Redesigning a nanobody against the YcgL domain protein COC09_02890

The patch of target covered here is rich in acid. D25, D28, D32 and D71 all carry negative charge, with the positive R7 among them. Beside them lies a less polar area formed by L33, P34 and G74, and the helix residues T72 and Q73 offer backbone and side chain to bond with. The target is the YcgL domain-containing protein COC09_02890 from a gammaproteobacterium.

The binder is a nanobody, a single antibody domain that grips with three loops: CDR1, CDR2 and CDR3. Residues are numbered sequentially along each chain as shown.

Target sequence: MTTQTERTCEIYRCSYKEGMYLYIDKKDKLDDLPDALKKKIGQPELSMTLTITAETKLANANPKAILAALDTQGFYLQMPINPIDYMQEVNEQNYFLGKESG

Starting nanobody: QVQLVETGGGLVQTGGSLRLSCKASGRTDRINAMGWFRQAPGKERDFVAKITWRGGTTTYADSVKGRFTISRDNASNMVYLLMNNLKPEDTAVYYCAAIPRFRPATGDSESYAYWGQGTQVTVSS

The two are predicted to dock like this:
């Protein structure tokens, strides 16, 4: 026992772009996010608190990917699914993920 | 601020075992991952192993897989490195290191913001 396979998350609706959501562990604080991420999300509004497992059904997100991101970097940024916004999302996502280097 | 203190280094025979410990203190709620690095004389510091703090996901350098085990005890803010089947090439100063929250948990030393002072491990023939 036991690898934790569930996390209680706060899910924030981000003000800059409809359809963008930020997931963080309930134990974390928005103020502690990196400055680059804070600029991207604007002034987020708490949408819900949810306990996520690998089996949780989510409309536009893979729960396993959310859990992995929370484990490896502490947040997950869900981008909107609009063809034009998708191209912008890929470029912005690469900025944050490209800093992993390794 | 996070402070890291390593203990458990020493002299051991080839094939032997040693357990390193790292105590984290201070703002340990700000830790994303902890890891071990080692530096032999005249060489660059090499990644050994890391463990994510909340999830417990482990990663090892190829040279130590199957011989070394990283573990953590979040209640005591401890990280351990159990080193089995030690070889002379494992001789090095071993450093405990930590990655702050919201920085990706990698094996790249530049991701680690906090470092201990190191503990010497010497493996004799």
């Amino acid at each position: 026992m036991t690898t934790q396979t569930e996390r209680t998350c706060e899910i924030y609706r981000c003000s800059y772009k409809e359809g963008m959501y930020l997931y963080i562990d309930k134990k974390d604080k928005l103020d502690d996010l990196p400055d680059a991420l804070k600029k991207k999300i604007g002034q987020p509004e708490l949408s819900m608190t949810l306990t996520i497992t690998a089996e949780t059904k989510l409309a536009n997100a893979n729960p396993k990917a959310i859990l992995a991101a929370l484990d490896t970097q502490g947040f997950y940024l869900q981008m909107p699914i609009n063809p034009i916004d998708y191209m912008q999302e890929v470029n912005e996502q690469n900025y944050f993920l490209g800093k992993e280097s390794g | 601020q996070v402070q890291l203190v390593e203990t458990g280094g020493g002299l051991v025979q080839t094939g032997g075992s040693l357990r390193l410990s790292c105590k984290a203190s201070g703002r340990t709620d700000r830790i994303n991952a902890m890891g071990w690095f080692r530096q032999a004389p005249g060489k660059e510091r090499d990644f050994v192993a890391k463990i994510t703090w909340r999830g417990g996901t482990t990663t090892y350098a190829d040279s130590v897989k199957g011989r070394f085990t990283i573990s953590r005890d979040n209640a005591s803010n401890m990280v351990y490195l159990l080193m089995n089947n030690l070889k002379p090439e494992d001789t090095a100063v071993y450093y405990c290191a930590a990655i702050p929250r919201f920085r990706p948990a990698t094996g790249d030393s530049e991701s680690y913001a906090y470092w201990g002072q190191g503990t010497q491990v010497t493996v004799s023939s």

In the starting model, CDR1 and CDR2 mostly address the acids, while F102 in CDR3 covers the less polar area. Each round changes one or two residues of the running best. Every structure and every outcome here is computed, by comparing a prediction model's interface scores, and nothing has been measured.

Problem: What happens if R54 in CDR2 becomes Y and F102 in CDR3 becomes L?

Solution: Predicted binding is weaker, so the start remains the running best. R54 pairs with the target's D25 and D28, though it also sits near the like-charged R7. F102 covers D28, D32, L33, P34 and G74, and its backbone bonds with that of Q73. The model places neither new side chain with confidence. Losing a positive charge beside two acids may matter, but the two changes can't be separated.

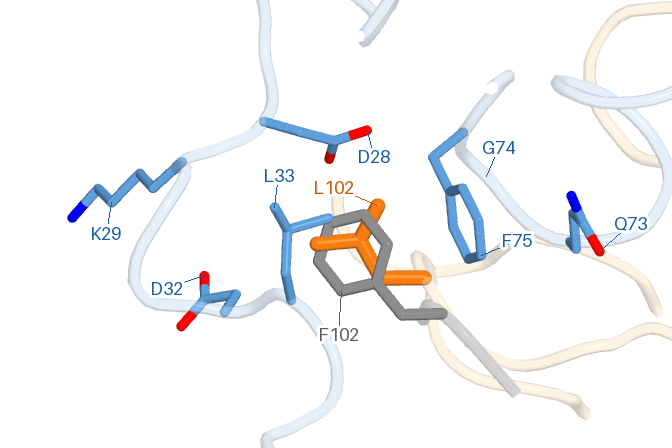
F102L, with the old side chain in gray, the new one in orange and target residues including D32, L33, Q73 and F75 in blue. The close-ups each come from a single predicted structure, whose polar contacts are dashed; the discussion ignores those that don't recur across predictions.

Problem: Can F102 become Y, keeping its ring, while T106 in CDR3 becomes D?

Solution: This pair is a poorer predicted binder, and the running best stays as it was. Y adds a polar hydroxyl to a ring that rests against L33 and P34, while T106 has no steady contact to lose. D106 brings a negative charge to an acidic surface, which may not help. Neither new residue is placed reliably, so the blame stays shared.

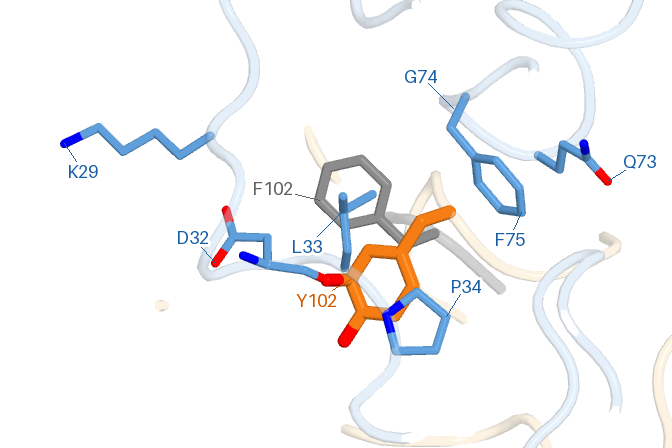
F102Y beside the target's D32, L33, P34, Q73 and F75.

Problem: Does R101 in CDR3 do better as F?

Solution: No, predicted binding is weaker and the change is dropped. R101 forms a salt bridge with the target's D28. F carries no charge and can't replace that pairing, which is the likely reason for the loss, although the model gives no dependable position for the new ring.

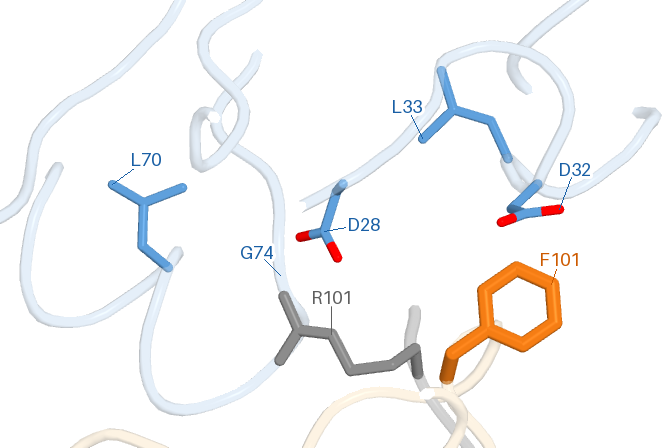
R101F laid onto the earlier design's pose, near the target's D28, D32, L33, L70 and G74.

Problem: G55 in CDR2 has no side chain. What if it becomes F?

Solution: Predicted binding is stronger, and F55 joins the running best. G55 offers only a backbone hydrogen bond to the target's D71. F55 instead lies against T5, R7, L67, L70 and D71, and the backbone of neighboring R54 now bonds to R7. A large nonpolar ring probably gains from covering the two leucines.

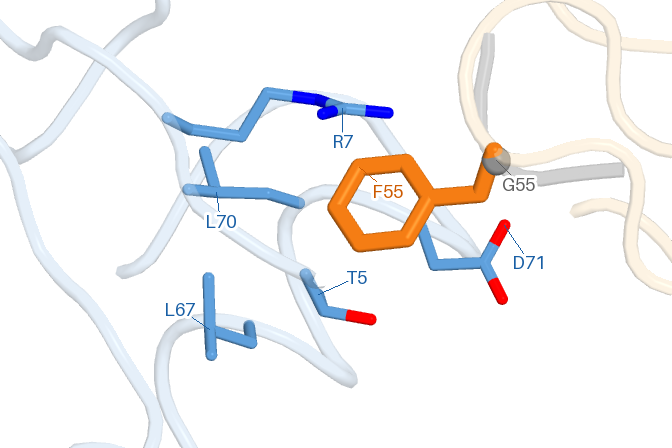
G55F among the target's T5, R7, L67, L70 and D71.

Problem: Would P104 in CDR3 reach more of the target as Y?

Solution: It reaches more but is a poorer predicted binder, so P104 stays. P104 has only a light touch on the target's T72 and Q73, whereas Y104 sits against T72 and L97. The added contact doesn't explain the loss; perhaps the bulkier residue costs something in the loop itself.

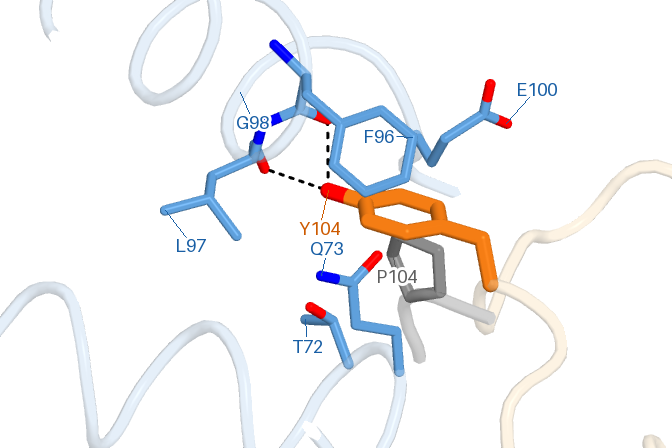
P104Y near the target's T72, Q73, F96, L97, G98 and E100.

Problem: Can R103 in CDR3 become the smaller, uncharged N?

Solution: Predicted binding is much weaker, and R103 is kept. That is surprising, since R103 only grazes T72 and Q73. N103 has no trustworthy placement, so the contacts don't account for so large a drop. Loss of positive charge near an acidic surface is one possibility.

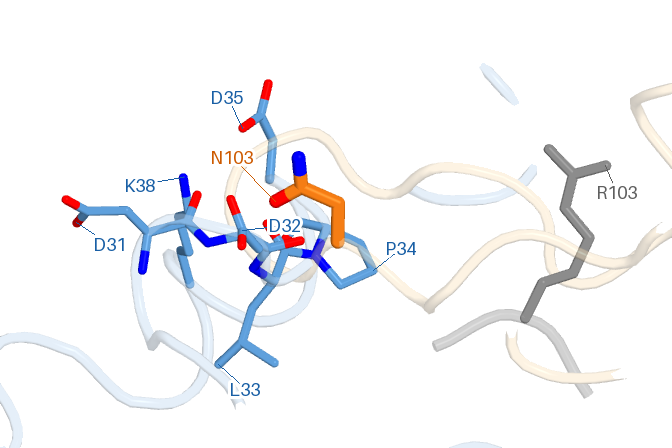
R103N laid onto the earlier design's pose, near the target's D31, D32, L33, P34, D35 and K38.

Problem: What about F at position 104, a ring without the hydroxyl of Y?

Solution: This is a far poorer predicted binder, and P104 stays again. The slight contact with T72 and Q73 gives way to a ring the model can't position firmly. As with Y, bulk may be the trouble here, but the contacts don't settle it.

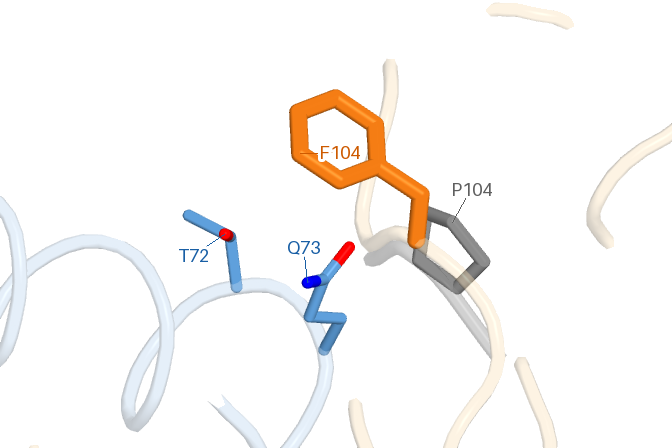
P104F beside the target's T72 and Q73.

Problem: Can T52 in CDR2 become E while F102 becomes R?

Solution: Predicted binding is much weaker, and both changes are discarded. T52 hydrogen-bonds to the target's D71 and rests against it, so E places one negative charge near another. F102, now touching F75 as well, gives up its ring for a charged chain. Repulsion at D71 is a plausible part of the cost, but neither change is tested alone.

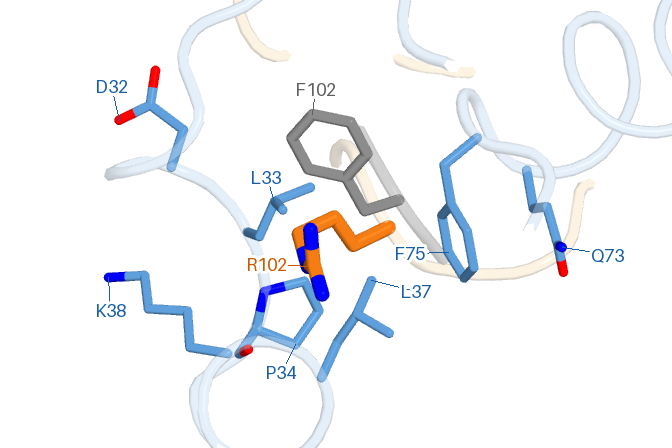
F102R laid onto the earlier design's pose, near the target's D32, L33, P34, K38, Q73 and F75.

Problem: What if G56 in CDR2 becomes L and R103 becomes Y?

Solution: The pair is a better predicted binder and becomes the running best. L56, like G56, makes no steady contact. Y103 settles against the target's P34, and N32 in CDR1 now also touches Q73. An aromatic ring suits a proline, which may help, but L56 could contribute too, and nothing here divides the credit.

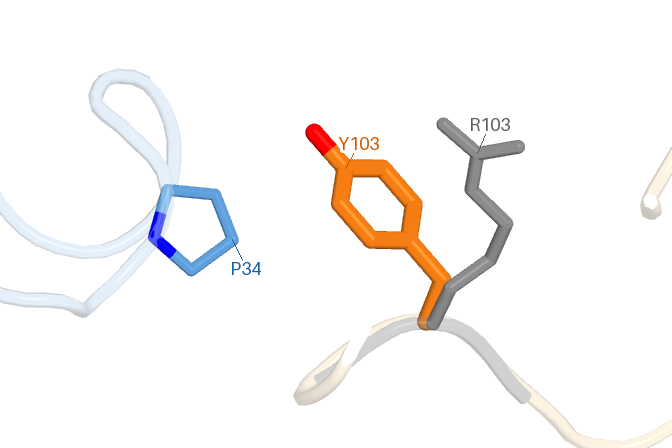
R103Y beside the target's P34.

Problem: Do T52 and F102 tolerate I, a branched nonpolar residue, at both positions?

Solution: They don't appear to: predicted binding is much weaker and the running best is unchanged. I52 can't make the side-chain hydrogen bond that T52 gives D71, and I102 lacks the flat ring of F102. Neither is placed with certainty, and the pair can't say which loss weighs more.

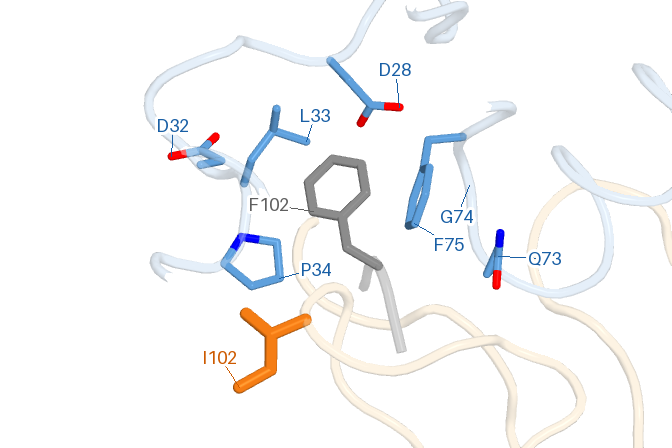
F102I laid onto the earlier design's pose, near the target's D28, D32, L33, P34, Q73, G74 and F75.

Problem: Does L suit position 104, being nonpolar but not aromatic?

Solution: Predicted binding is about the same, so P104 is retained. L104 makes a fuller contact with T72 than P104 does, yet this brings no clear benefit. The edge of the interface here probably has little to offer a nonpolar side chain.

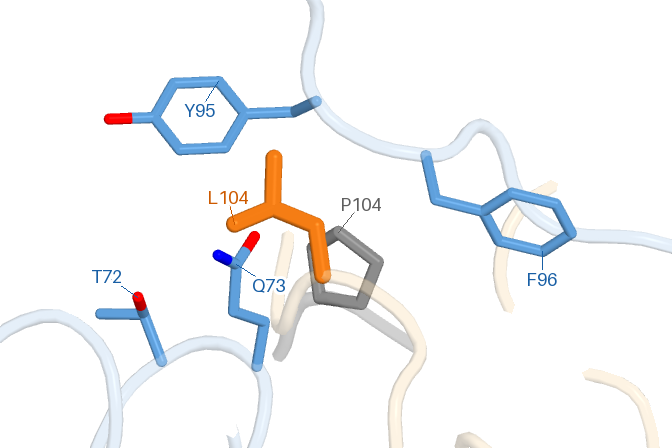
P104L near the target's T72, Q73, Y95 and F96.

Problem: R30 in CDR1 faces an acid. Can it become L?

Solution: Yes, predicted binding is stronger, and L30 enters the running best. R30 has both a salt bridge and close contact with the target's D32; L30 keeps only the contact. R27, also in CDR1, now forms a salt bridge with D32, while D29 comes near the same acid with like charge. The new R27 pairing may make up for the lost one, but why the result is a net gain isn't clear.

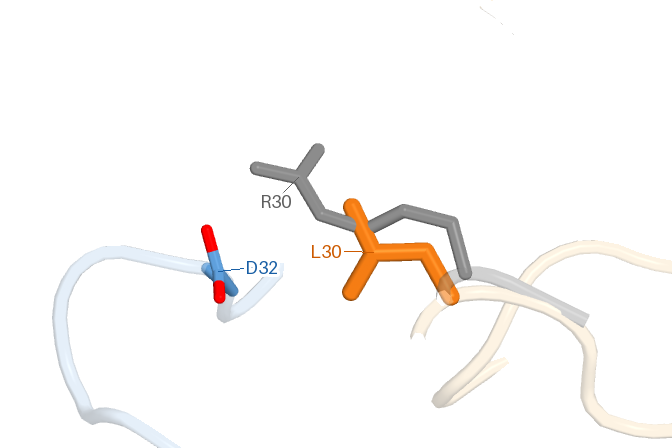
R30L beside the target's D32.

Problem: What if F55 becomes Y and P104 becomes N?

Solution: Predicted binding is much weaker, and neither change is kept. Y55 still covers R7, L70 and D71 and adds a hydrogen bond to D25. N104 gains contact with L97 and bonds to its backbone. Against this, the R54 backbone loses its bond to R7. That loss may contribute, but it hardly seems enough to explain the size of the drop.

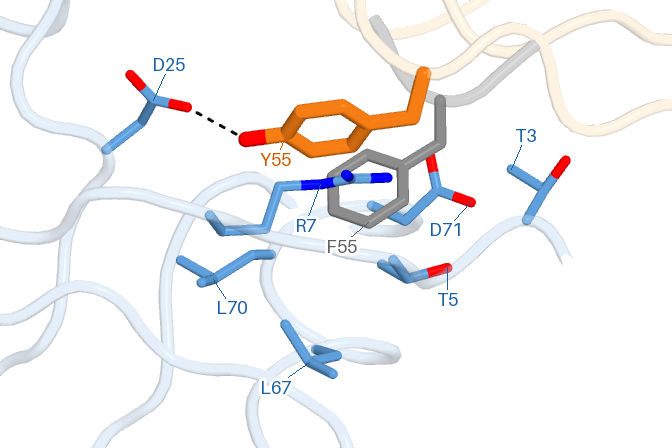
F55Y among the target's T5, R7, D25, L67, L70 and D71.

Problem: Does Y at position 55 fare differently when F102 becomes I?

Solution: This combination is also a far poorer predicted binder, so both F55 and F102 remain. F55 covers R7, L70 and D71, and F102 covers the area around L33, P34 and F75. Neither replacement has a clear position. Giving up the ring at 102 may be costly, though the pair doesn't prove it.

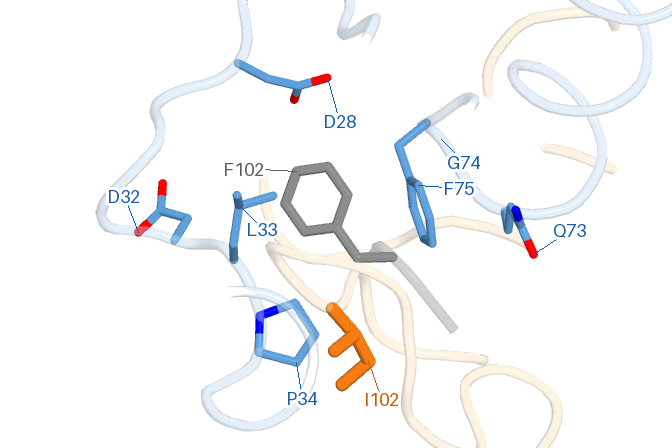
F102I laid onto the earlier design's pose, near the target's D28, D32, L33, P34, Q73, G74 and F75.

Problem: How much does the charge of R54 matter if it becomes N?

Solution: A great deal, it seems: predicted binding is much weaker and R54 stays. N54 keeps the backbone hydrogen bond to R7 but loses the salt bridges with D25 and D28. With this change made alone, the missing positive charge is the likeliest cause.

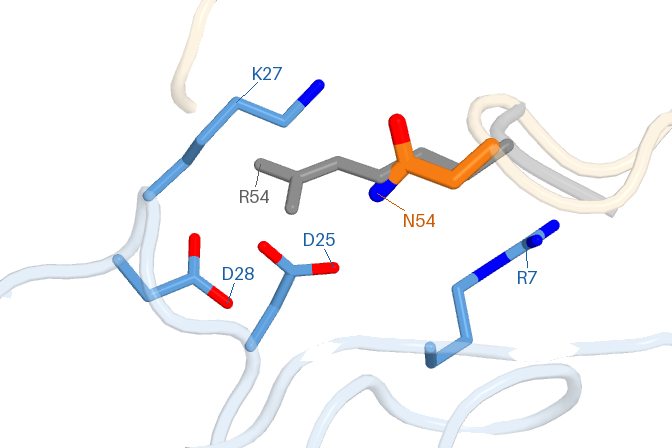
R54N near the target's R7, D25, K27 and D28.

Problem: Can A105 in CDR3 become the much larger Y?

Solution: Predicted binding is weaker, and A105 is kept. A105 pairs backbone to backbone with the target's T72. Y105 loses that pairing and lies against T72 instead, while N32 gains a bond to the backbone of D71. The larger side chain probably disturbs the close backbone approach.

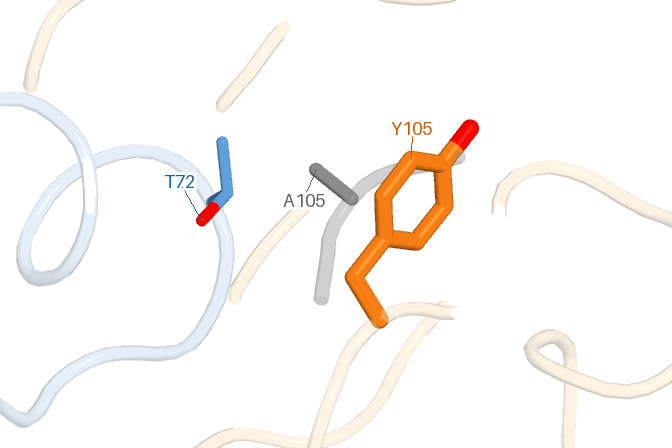
A105Y beside the target's T72, with the old binder laid onto the new pose.

Problem: What does Y at position 55 do on its own?

Solution: It makes a poorer predicted binder, and F55 holds its place. Y55 covers the same R7, L70 and D71 and adds a hydrogen bond to R7, but the R54 backbone bond to R7 disappears. The hydroxyl seems to trade one polar contact for another without profit.

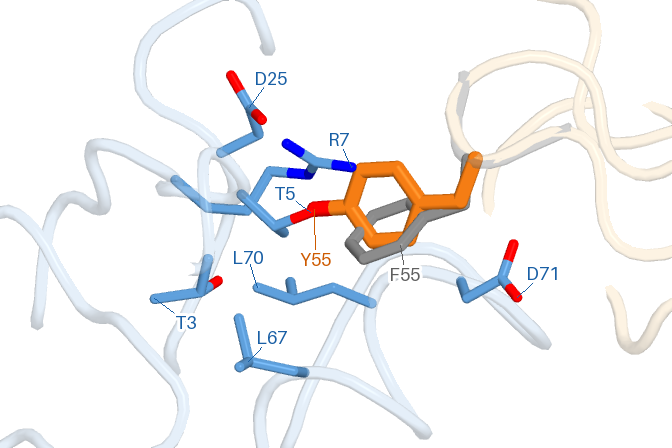
F55Y among the target's T5, R7, D25, L67, L70 and D71.

Problem: Can A33 in CDR1, which makes no steady contact, become E?

Solution: Predicted binding is much weaker, and A33 remains. With no contact lost, the interface offers no explanation. A larger, charged side chain may upset the binder's own loop, but that is only a guess.

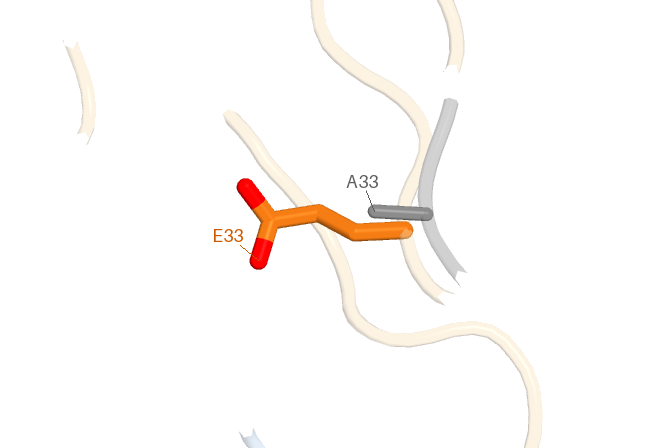
A33E, with no target residue close enough to be drawn.

The best design carries four changes from the start: R30L, G55F, G56L and R103Y. Its predicted binding is much stronger than the starting nanobody's.

Best nanobody: QVQLVETGGGLVQTGGSLRLSCKASGRTDLINAMGWFRQAPGKERDFVAKITWRFLTTTYADSVKGRFTISRDNASNMVYLLMNNLKPEDTAVYYCAAIPRFYPATGDSESYAYWGQGTQVTVSS

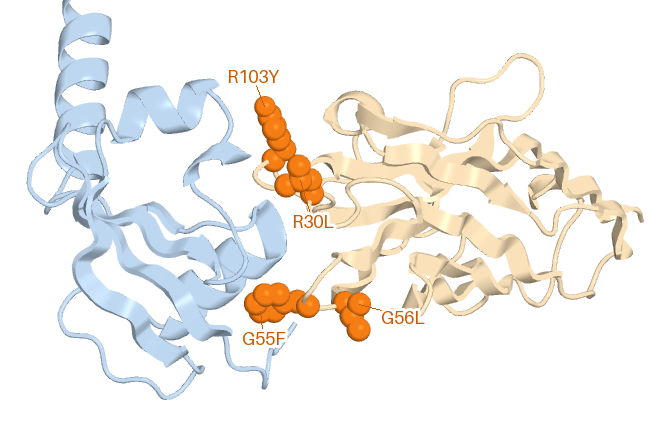
The whole complex, with the target in pale blue, the binder in pale orange and the changed side chains as orange spheres.

What does this target want from a binder? The predictions favor positive charge facing its acids: R54 toward D25 and D28, and R101 toward D28. R54 has the firmest support, since N alone is much worse there. D32 is served by R27 once L30 sits beside it.

They also favor a plain aromatic ring at 55, over R7, L70 and D71, where F beats both G and Y. F102 looks similar, as L, Y, R and I all accompany losses, but each came with a second change, so that lesson is tentative. Y103 against P34 is promising, with credit shared with L56.

Small or polar residues hold the rest. T52 and T57 hydrogen-bond to D71, N32 bonds to the backbone of T72, and A105 should stay small so its backbone can pair with T72. At 104, P or L serves equally well, while Y and F do worse.

The things to avoid, on these predictions, are removing the arginines that meet the acids, adding bulk at 104 or 105 merely to gain contact, and assuming that a residue without contacts, such as A33, is free to change.